Student: How does a minibinder grip a surface where greasy side chains lie among charged groups and exposed backbone? The target is a HEAT repeat domain-containing protein from Nonomuraea rubra, possibly just one domain of it.

Target sequence: MISGRFAAVAPSAPSFDEACESIAREPGAIRSIFPAAARRWGGGPSLFEGWGVEDVTRVLLVAALPLTGDDLAAEVEALYRAGGADEKRAVLLALALLGDELGDRALALVLDALGTDEPHLVTAALGAYAARWLPPGADPRARPPCPPAGTAPGFDDDRRP

Starting binder: MSEEEEEEEEELEELMKEAEKVLKEMEKREKSRRRSANASRTLRKKLYILMRRGLTIVLDMRQ

In silico complex, binder last:
């Protein structure tokens, strides 16, 4: 049917575009599409030094979410917490594209990543989003914690001044 | 090597350079006390477009 000169034009771009459209229609669709991105669209070198194709696809899938504010933050957090290291990294990378509509709502994810010993999560956490919303001095790697054992607030920190 | 394949590789390389510049500019502007919401939105849109174009080329080259 289709001549060989144009047979390859149809399949791959429509597959990714269709995935983004599915997420825009139904945000919950991202929960199955996002983890599968490396299987569906592959890995390997991409546009950015240090990024794989699966980072780019996952970031663009998150950017397709038709959500703002608390709803966006909740979905982004759910993807982060359910995901393995590669998915967590992709969520952190995506924060730069989500704009002021997210506000500081994803700071907990940035702080979680900065508290790990995983360099590629730390690197991903320290992008444009953190530059905007992470207060100076809030980076846990820059301030060694006080020894918490033996301090007065160790039994209930929720109510300390 | 065909002229079309060489042109796709050059386009991808130029997109990579431009996307990297946009990402670094976004980080620079977000550190500034006097950021502009419109400038930030423009940079995010530009980055998104560059990433979509680059991804399309990469996926097409793998066909």
């Amino acid at each position: 049917m289709i001549s060989g000169r144009f047979a390859a034009v149809a399949p791959s771009a429509p597959s990714f575009d269709e995935a983004c459209e599915s997420i825009a229609r139904e945000p919950g669709a991202i929960r199955s599409i996002f983890p599968a991105a490396a299987r569906r669209w592959g890995g390997g070198p991409s546009l950015f030094e240090g990024w794989g194709v699966e980072d780019v696809t996952r970031v663009l899938l998150v950017a397709a979410l038709p959500l703002t504010g608390d709803d966006l933050a909740a979905e982004v957090e759910a993807l982060y917490r359910a995901g393995g290291a590669d998915e967590k990294r992709a969520v952190l990378l995506a924060l730069a594209l989500l704009g002021d509509e997210l506000g500081d709502r994803a700071l907990a994810l940035v702080l979680d990543a900065l508290g790990t010993d995983e360099p590629h999560l730390v690197t991903a956490a320290l992008g444009a989003y953190a530059a905007r919303w992470l207060p100076p001095g809030a980076d846990p790697r820059a301030r060694p914690p006080c020894p918490p054992a033996g301090t007065a607030p160790g039994f209930d920190d929720d109510r300390r001044p | 090597m065909s002229e079309e394949e060489e042109e796709e590789e050059e386009e991808l390389e130029e997109l990579m350079k431009e996307a990297e510049k946009v990402l670094k500019e976004m980080e620079k502007r977000e550190k500034s006390r006097r950021r502009s919401a419109n400038a930030s939105r423009t940079l995010r849109k530009k980055l998104y477009i560059l990433m979509r174009r680059g991804l399309t080329i990469v996926l097409d080259m793998r066909q």

Tutor: It has to cover the nonpolar patches without leaving polar groups buried and unpartnered. The starting design approaches this with two helices. Plausible as they may be, all structures and binding effects here are predictions, not measurements.

Student: Each round alters the binder and is compared with the working design, the best so far. What does Y48T/L55F do?

Tutor: The modelled interaction gets much weaker. Both sit in the second helix, where Y48 lay against the target's L60 and A63, and L55 against its F16, V56, T57 and L60. The variant has no reliable pose. Threonine may cover too little, or phenylalanine may crowd its neighbours.

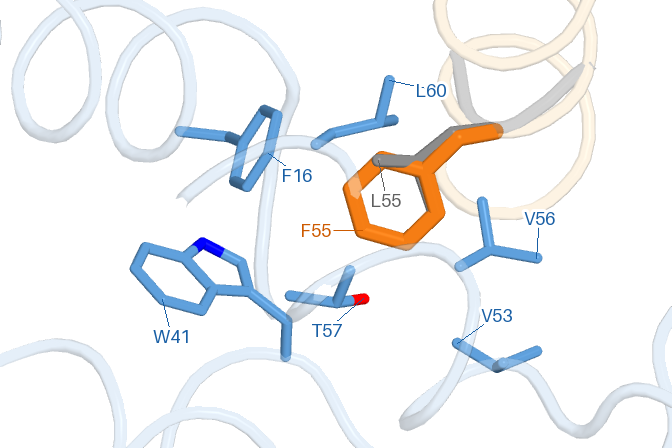
L55F beside target F16, V56, T57 and L60, with the old side chain gray, the new one orange and the target's residues blue. Only one of the repeated predictions is pictured each time, with dashes for its possible hydrogen bonds; the description keeps to bonds found in a majority of the models.

Student: What about L55G/R62N?

Tutor: Again the predicted interaction is far weaker, and the binder's placement is uncertain. Glycine removes leucine's nonpolar bulk and tends to loosen helices. Asparagine may be too short to keep R62's hydrogen bond to the target's G43 backbone.

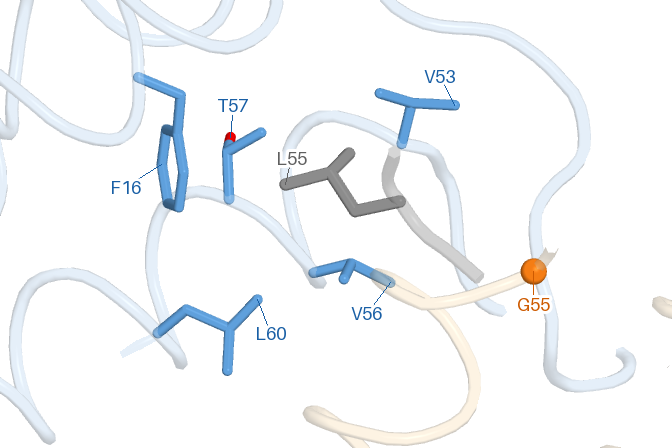
L55G, laid onto the earlier design's pose, near target F16, V56, T57 and L60.

Student: And E20R/L59V?

Tutor: Modelled strength hardly changes. In the first helix, E20 only grazed the target's F48 and E49, whereas arginine forms a salt bridge with E49. But valine gives up L59's contact with target W41, and binder L55 loses several partners. Gains and losses may cancel.

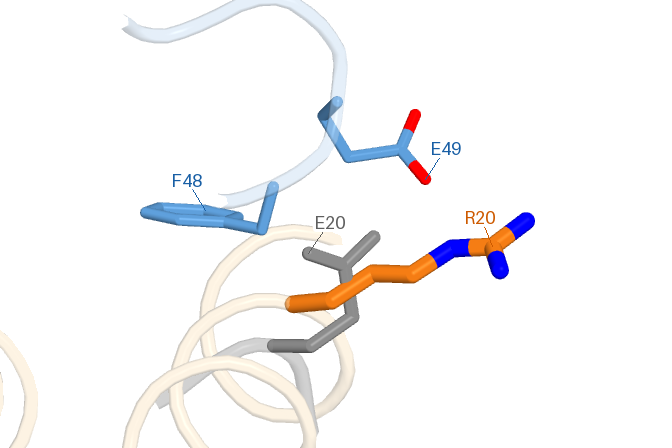
E20R beside target F48 and E49.

Student: Next is E27D/E30N, in the first helix.

Tutor: That weakens the modelled interaction. E27 rested on the target's G127 and A128, which the shorter aspartate only skims. N30 stays against target A131 and R132 and hydrogen-bonds to the A128 backbone, apparently without compensating.

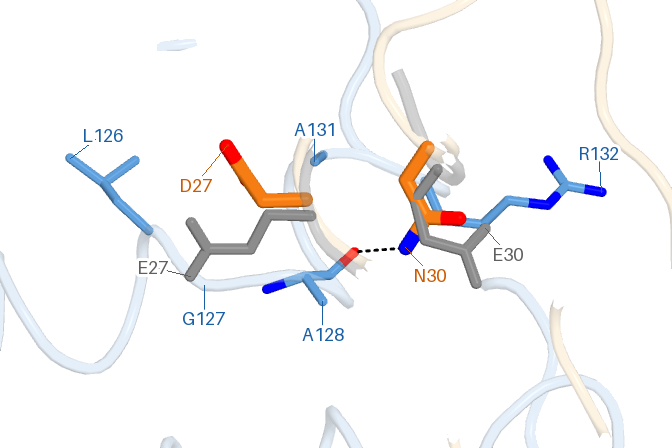
E27D and E30N near target G127, A128, A131 and R132.

Student: How does E30L/L59A fare?

Tutor: The prediction is a much weaker interaction, without a dependable pose. Leucine puts a purely nonpolar group where glutamate met the target's R132, and alanine probably cannot reach its W41. Either could be responsible.

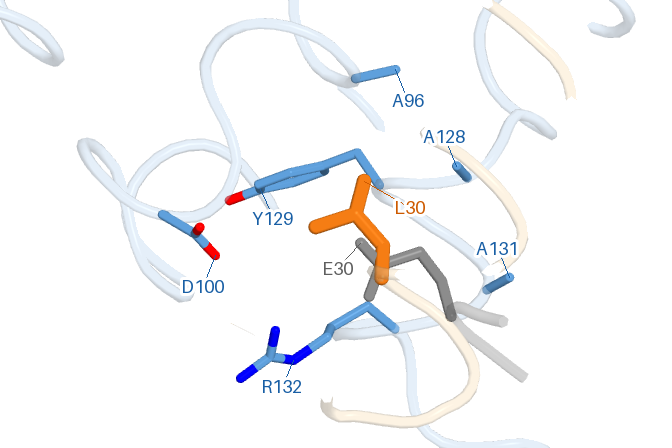
E30L near target A128, A131 and R132.

Student: What happens with E30Q/R52E?

Tutor: The computed interaction weakens sharply. Q30 keeps glutamate's neighbours. R52, in the second helix, lay across the target's F16 and L60 and made a salt bridge with its D17, but E52 merely brushes L60. The charge reversal near D17 is the likelier cause, though it isn't tested alone.

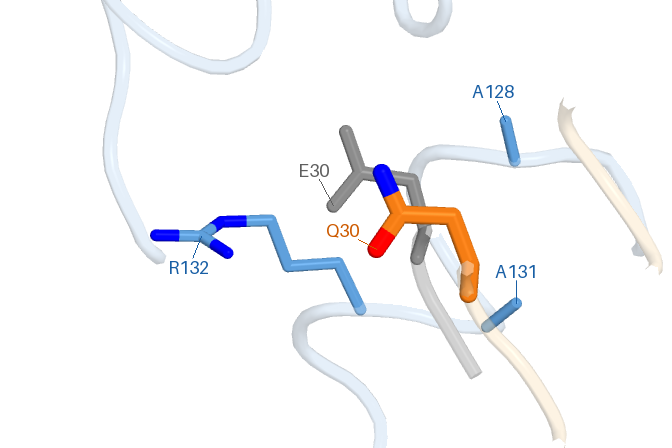
E30Q beside target A128, A131 and R132.

Student: And E20R/V58I?

Tutor: There is no real change in the modelled interaction. Isoleucine, in the second helix, settles against the target's S46 and V53, where valine only grazed V53. R20 makes no salt bridge this time, so that pairing looks unreliable.

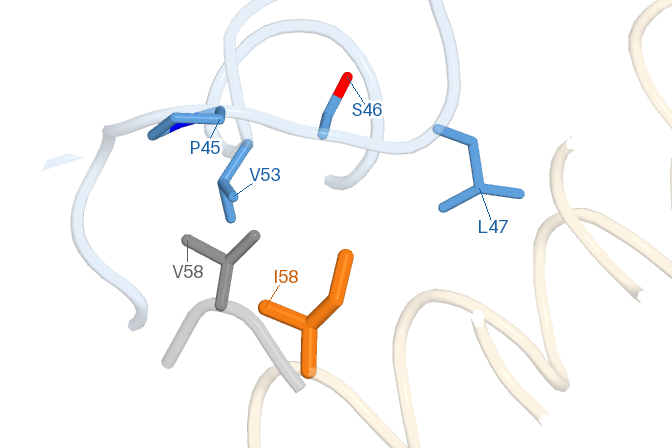
V58I near target S46 and V53.

Student: What of M26F/E27M?

Tutor: The modelled interaction gets weaker. F26 keeps methionine's contact with target A96 and adds A128, while M27 retains G127 and A128. Binder E30 loses target A131, but the contacts don't clearly explain the decline.

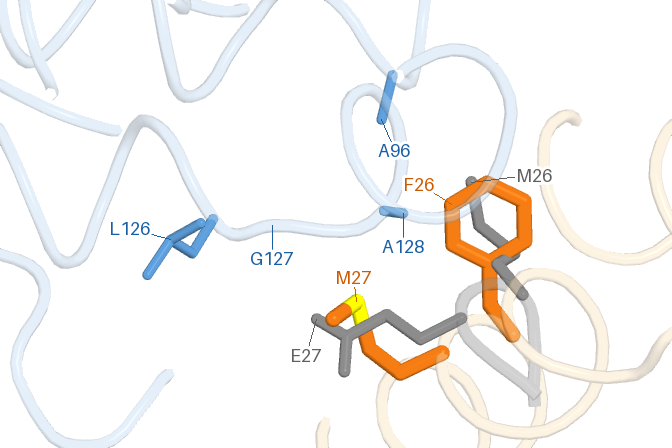
M26F and E27M near target A96, G127 and A128.

Student: Then A37N/R44S, early in the second helix?

Tutor: A far weaker interaction is predicted. Position 37 hardly meets the target either way. R44, however, stretched along the target's L97 and G99, and serine only skims A96 and L97. Losing arginine's reach probably matters.

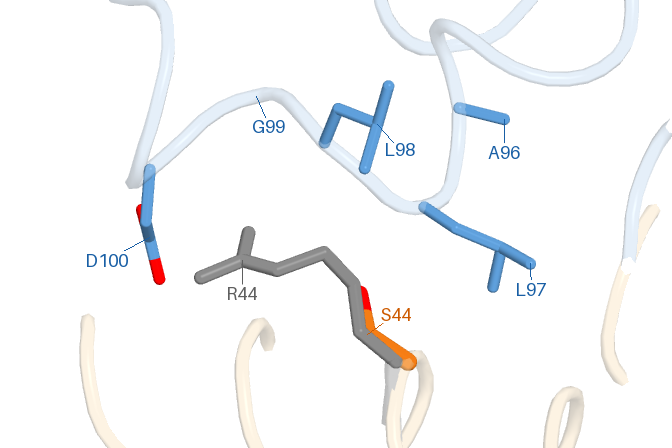
R44S near target A96, L97, G99 and D100.

Student: What does R35Y/R44P give?

Tutor: It gives a weaker modelled interaction. R35, in the connecting loop, formed a salt bridge with target D100 while lying near the like-charged R132. Tyrosine still touches R132 but forfeits the bridge. Proline keeps target L97, loses G99 and may strain the helix.

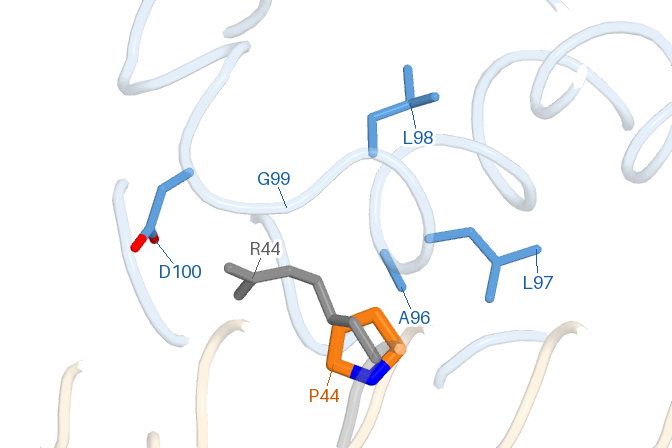
R44P near target L97, G99 and D100.

Student: And R35E/L59Q?

Tutor: In the model the interaction becomes much weaker, and no trustworthy pose emerges. Glutamate could repel the target's D100, and glutamine offers a polar amide where leucine met the ring of its W41.

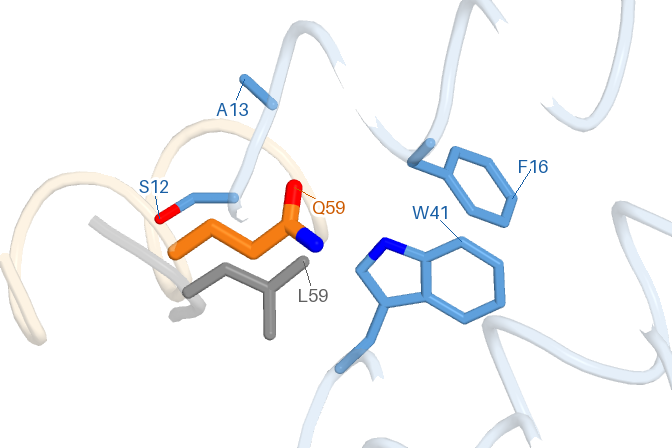
L59Q near target S12, A13, F16 and W41.

Student: How about E27K/L47R?

Tutor: The modelled interaction gets far weaker. K27 has no lasting contact. Binder L47, in the second helix, touched the target's F48 and L97, and arginine keeps only L97. The binder shifts, with its M16, A19 and M26 losing contacts. A charge may be unwelcome in that greasy spot.

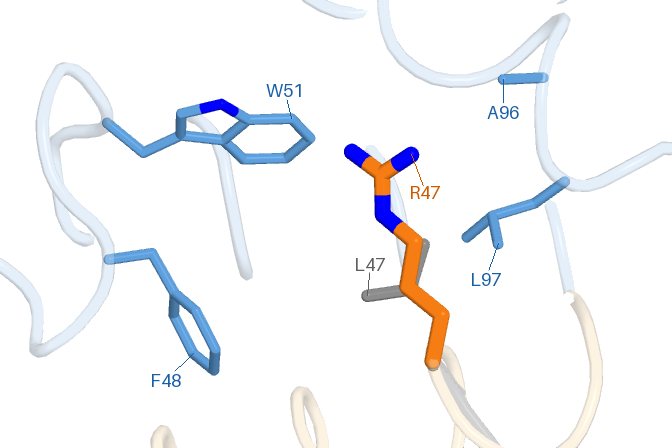
L47R near target F48, W51, A96 and L97.

Student: What follows from E27D/Q63N?

Tutor: The predicted interaction is weaker, although D27 hydrogen-bonds to the target's A128 backbone and the terminal N63 touches its A8, where glutamine just grazed P11 and S12. Both variants carrying D27 decline, which suggests aspartate fits poorly.

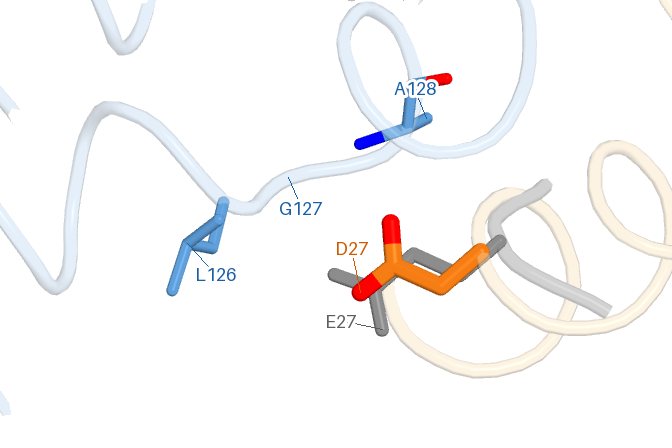
D27 from the E27D substitution, beside target L126, G127 and A128.

Student: And E30G/L59F?

Tutor: The modelled interaction gets stronger, and this becomes the working design. L59 touched only the target's W41, while phenylalanine also reaches P11, S12, A13 and F16. Glycine largely lets go of target A128, A131 and R132, and the first helix gains contacts with target F48 and E49. The ring filling spare room is an attractive explanation, but glycine could contribute too.

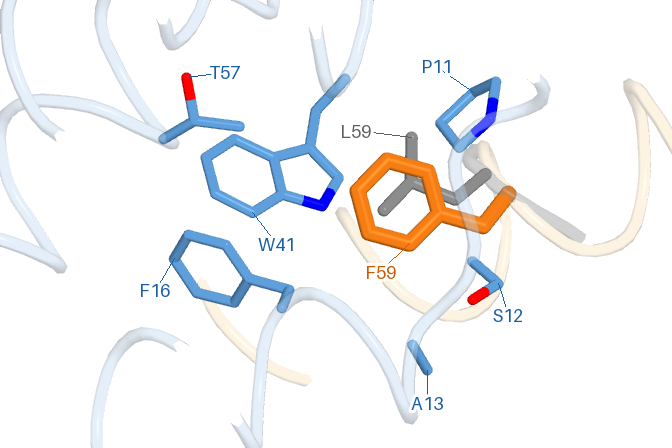
L59F among target P11, S12, A13, F16 and W41.

Student: On that background, what does E27V/M51L do?

Tutor: It strengthens the modelled interaction further, so both substitutions are carried forward. V27 touches target A128, as glutamate did, and binder M26 now joins it. L51, in the second helix, keeps methionine's partners: target F48, W51, V56 and L60. With contacts so similar, the gain might come from shedding a charge beside alanine, or from leucine's lower flexibility.

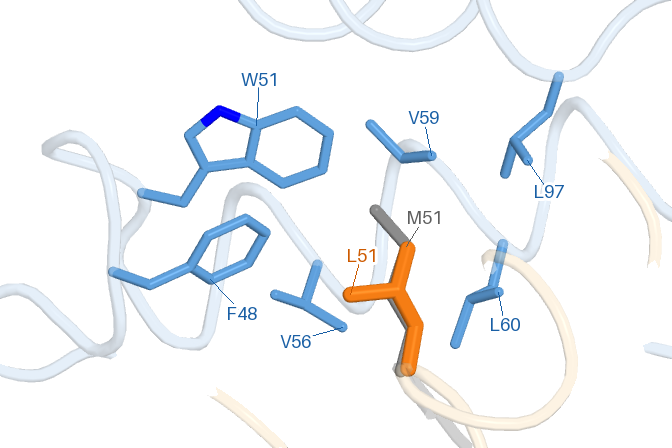
M51L among target F48, W51, V56 and L60.

Student: What about L51F/R52H?

Tutor: Predicted strength is about level, so the working design stays. F51 adds target V59 to leucine's partners. H52 replaces the salt bridge to target D17 with a hydrogen bond and loses F16 and L60. Both may be tolerated, or one may offset the other.

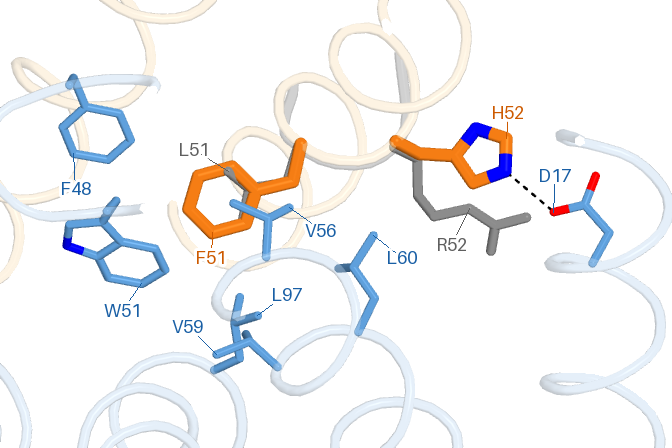
L51F and R52H near target D17, F48, W51, V59 and L60.

Student: And K31R/I49N?

Tutor: The modelled interaction is essentially unchanged. At the end of the first helix, arginine rests on target A131 just as lysine did. Position 49, in the second, makes no stable contact with either side chain.

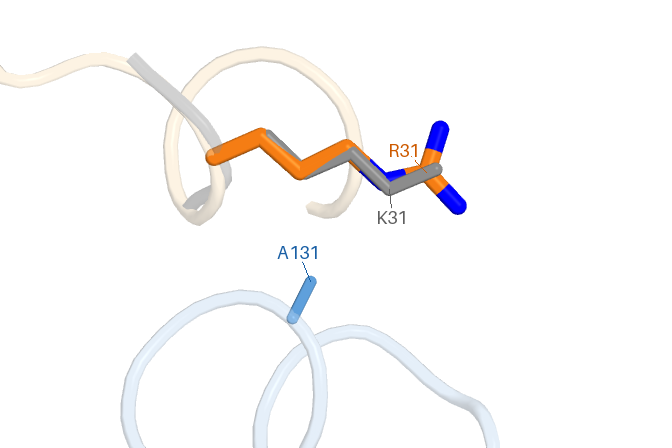
K31R beside target A131.

Student: What does M1P/K31R do?

Tutor: It leaves the computed interaction much as it was. The binder's first residue has no regular partner before or after, and R31 again meets target A131, so lysine and arginine seem interchangeable there.

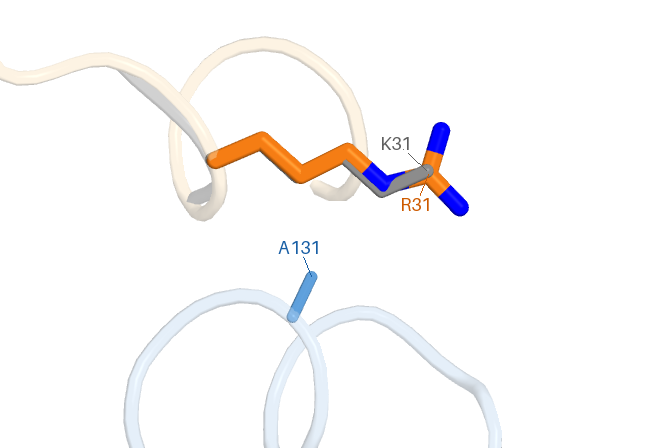
K31R next to target A131.

Student: Which design comes out best overall?

Tutor: The one carrying E27V/E30G/M51L/L59F. Its modelled interaction is much stronger than the starting design's, and its interface is confidently predicted.

Final binder: MSEEEEEEEEELEELMKEAEKVLKEMVKRGKSRRRSANASRTLRKKLYILLRRGLTIVFDMRQ

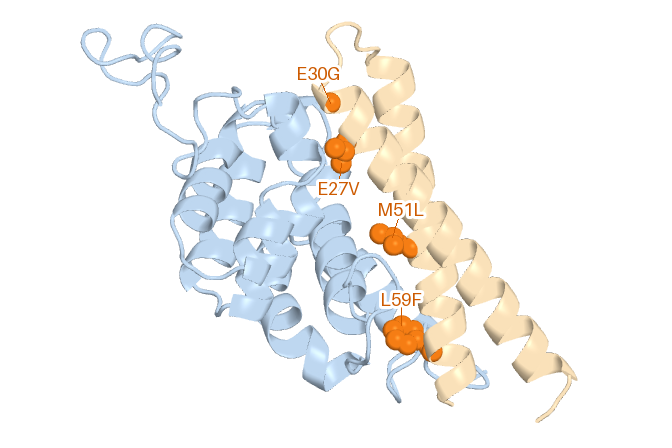
The whole final complex, with the target pale blue, the binder pale orange and the side chains that differ from the start as orange spheres.

Student: So what does this target want from a binder?

Tutor: The predictions favor a largely nonpolar face on the second helix. Binder L47, Y48, L51 and L55 cover the target's L97, F48, W51, V56 and L60, while an aromatic ring at 59 sits by its F16 and W41. Long, positive side chains border that face: R44 pairs with target D100, R52 with D17, and R62 reaches the G43 backbone. On the first helix, the favored design has M16 and A19 against target F48, a compact nonpolar valine at 27 beside A128, and glycine at 30.

The predictions argue against acids at binder positions 35 and 52, aspartate at 27, arginine at 47, and much smaller side chains at 44, 48 or 55. At 55, phenylalanine also appears in a much weaker variant, and at 59 so do alanine and glutamine. Since every substitution comes with a partner, these preferences remain inferences.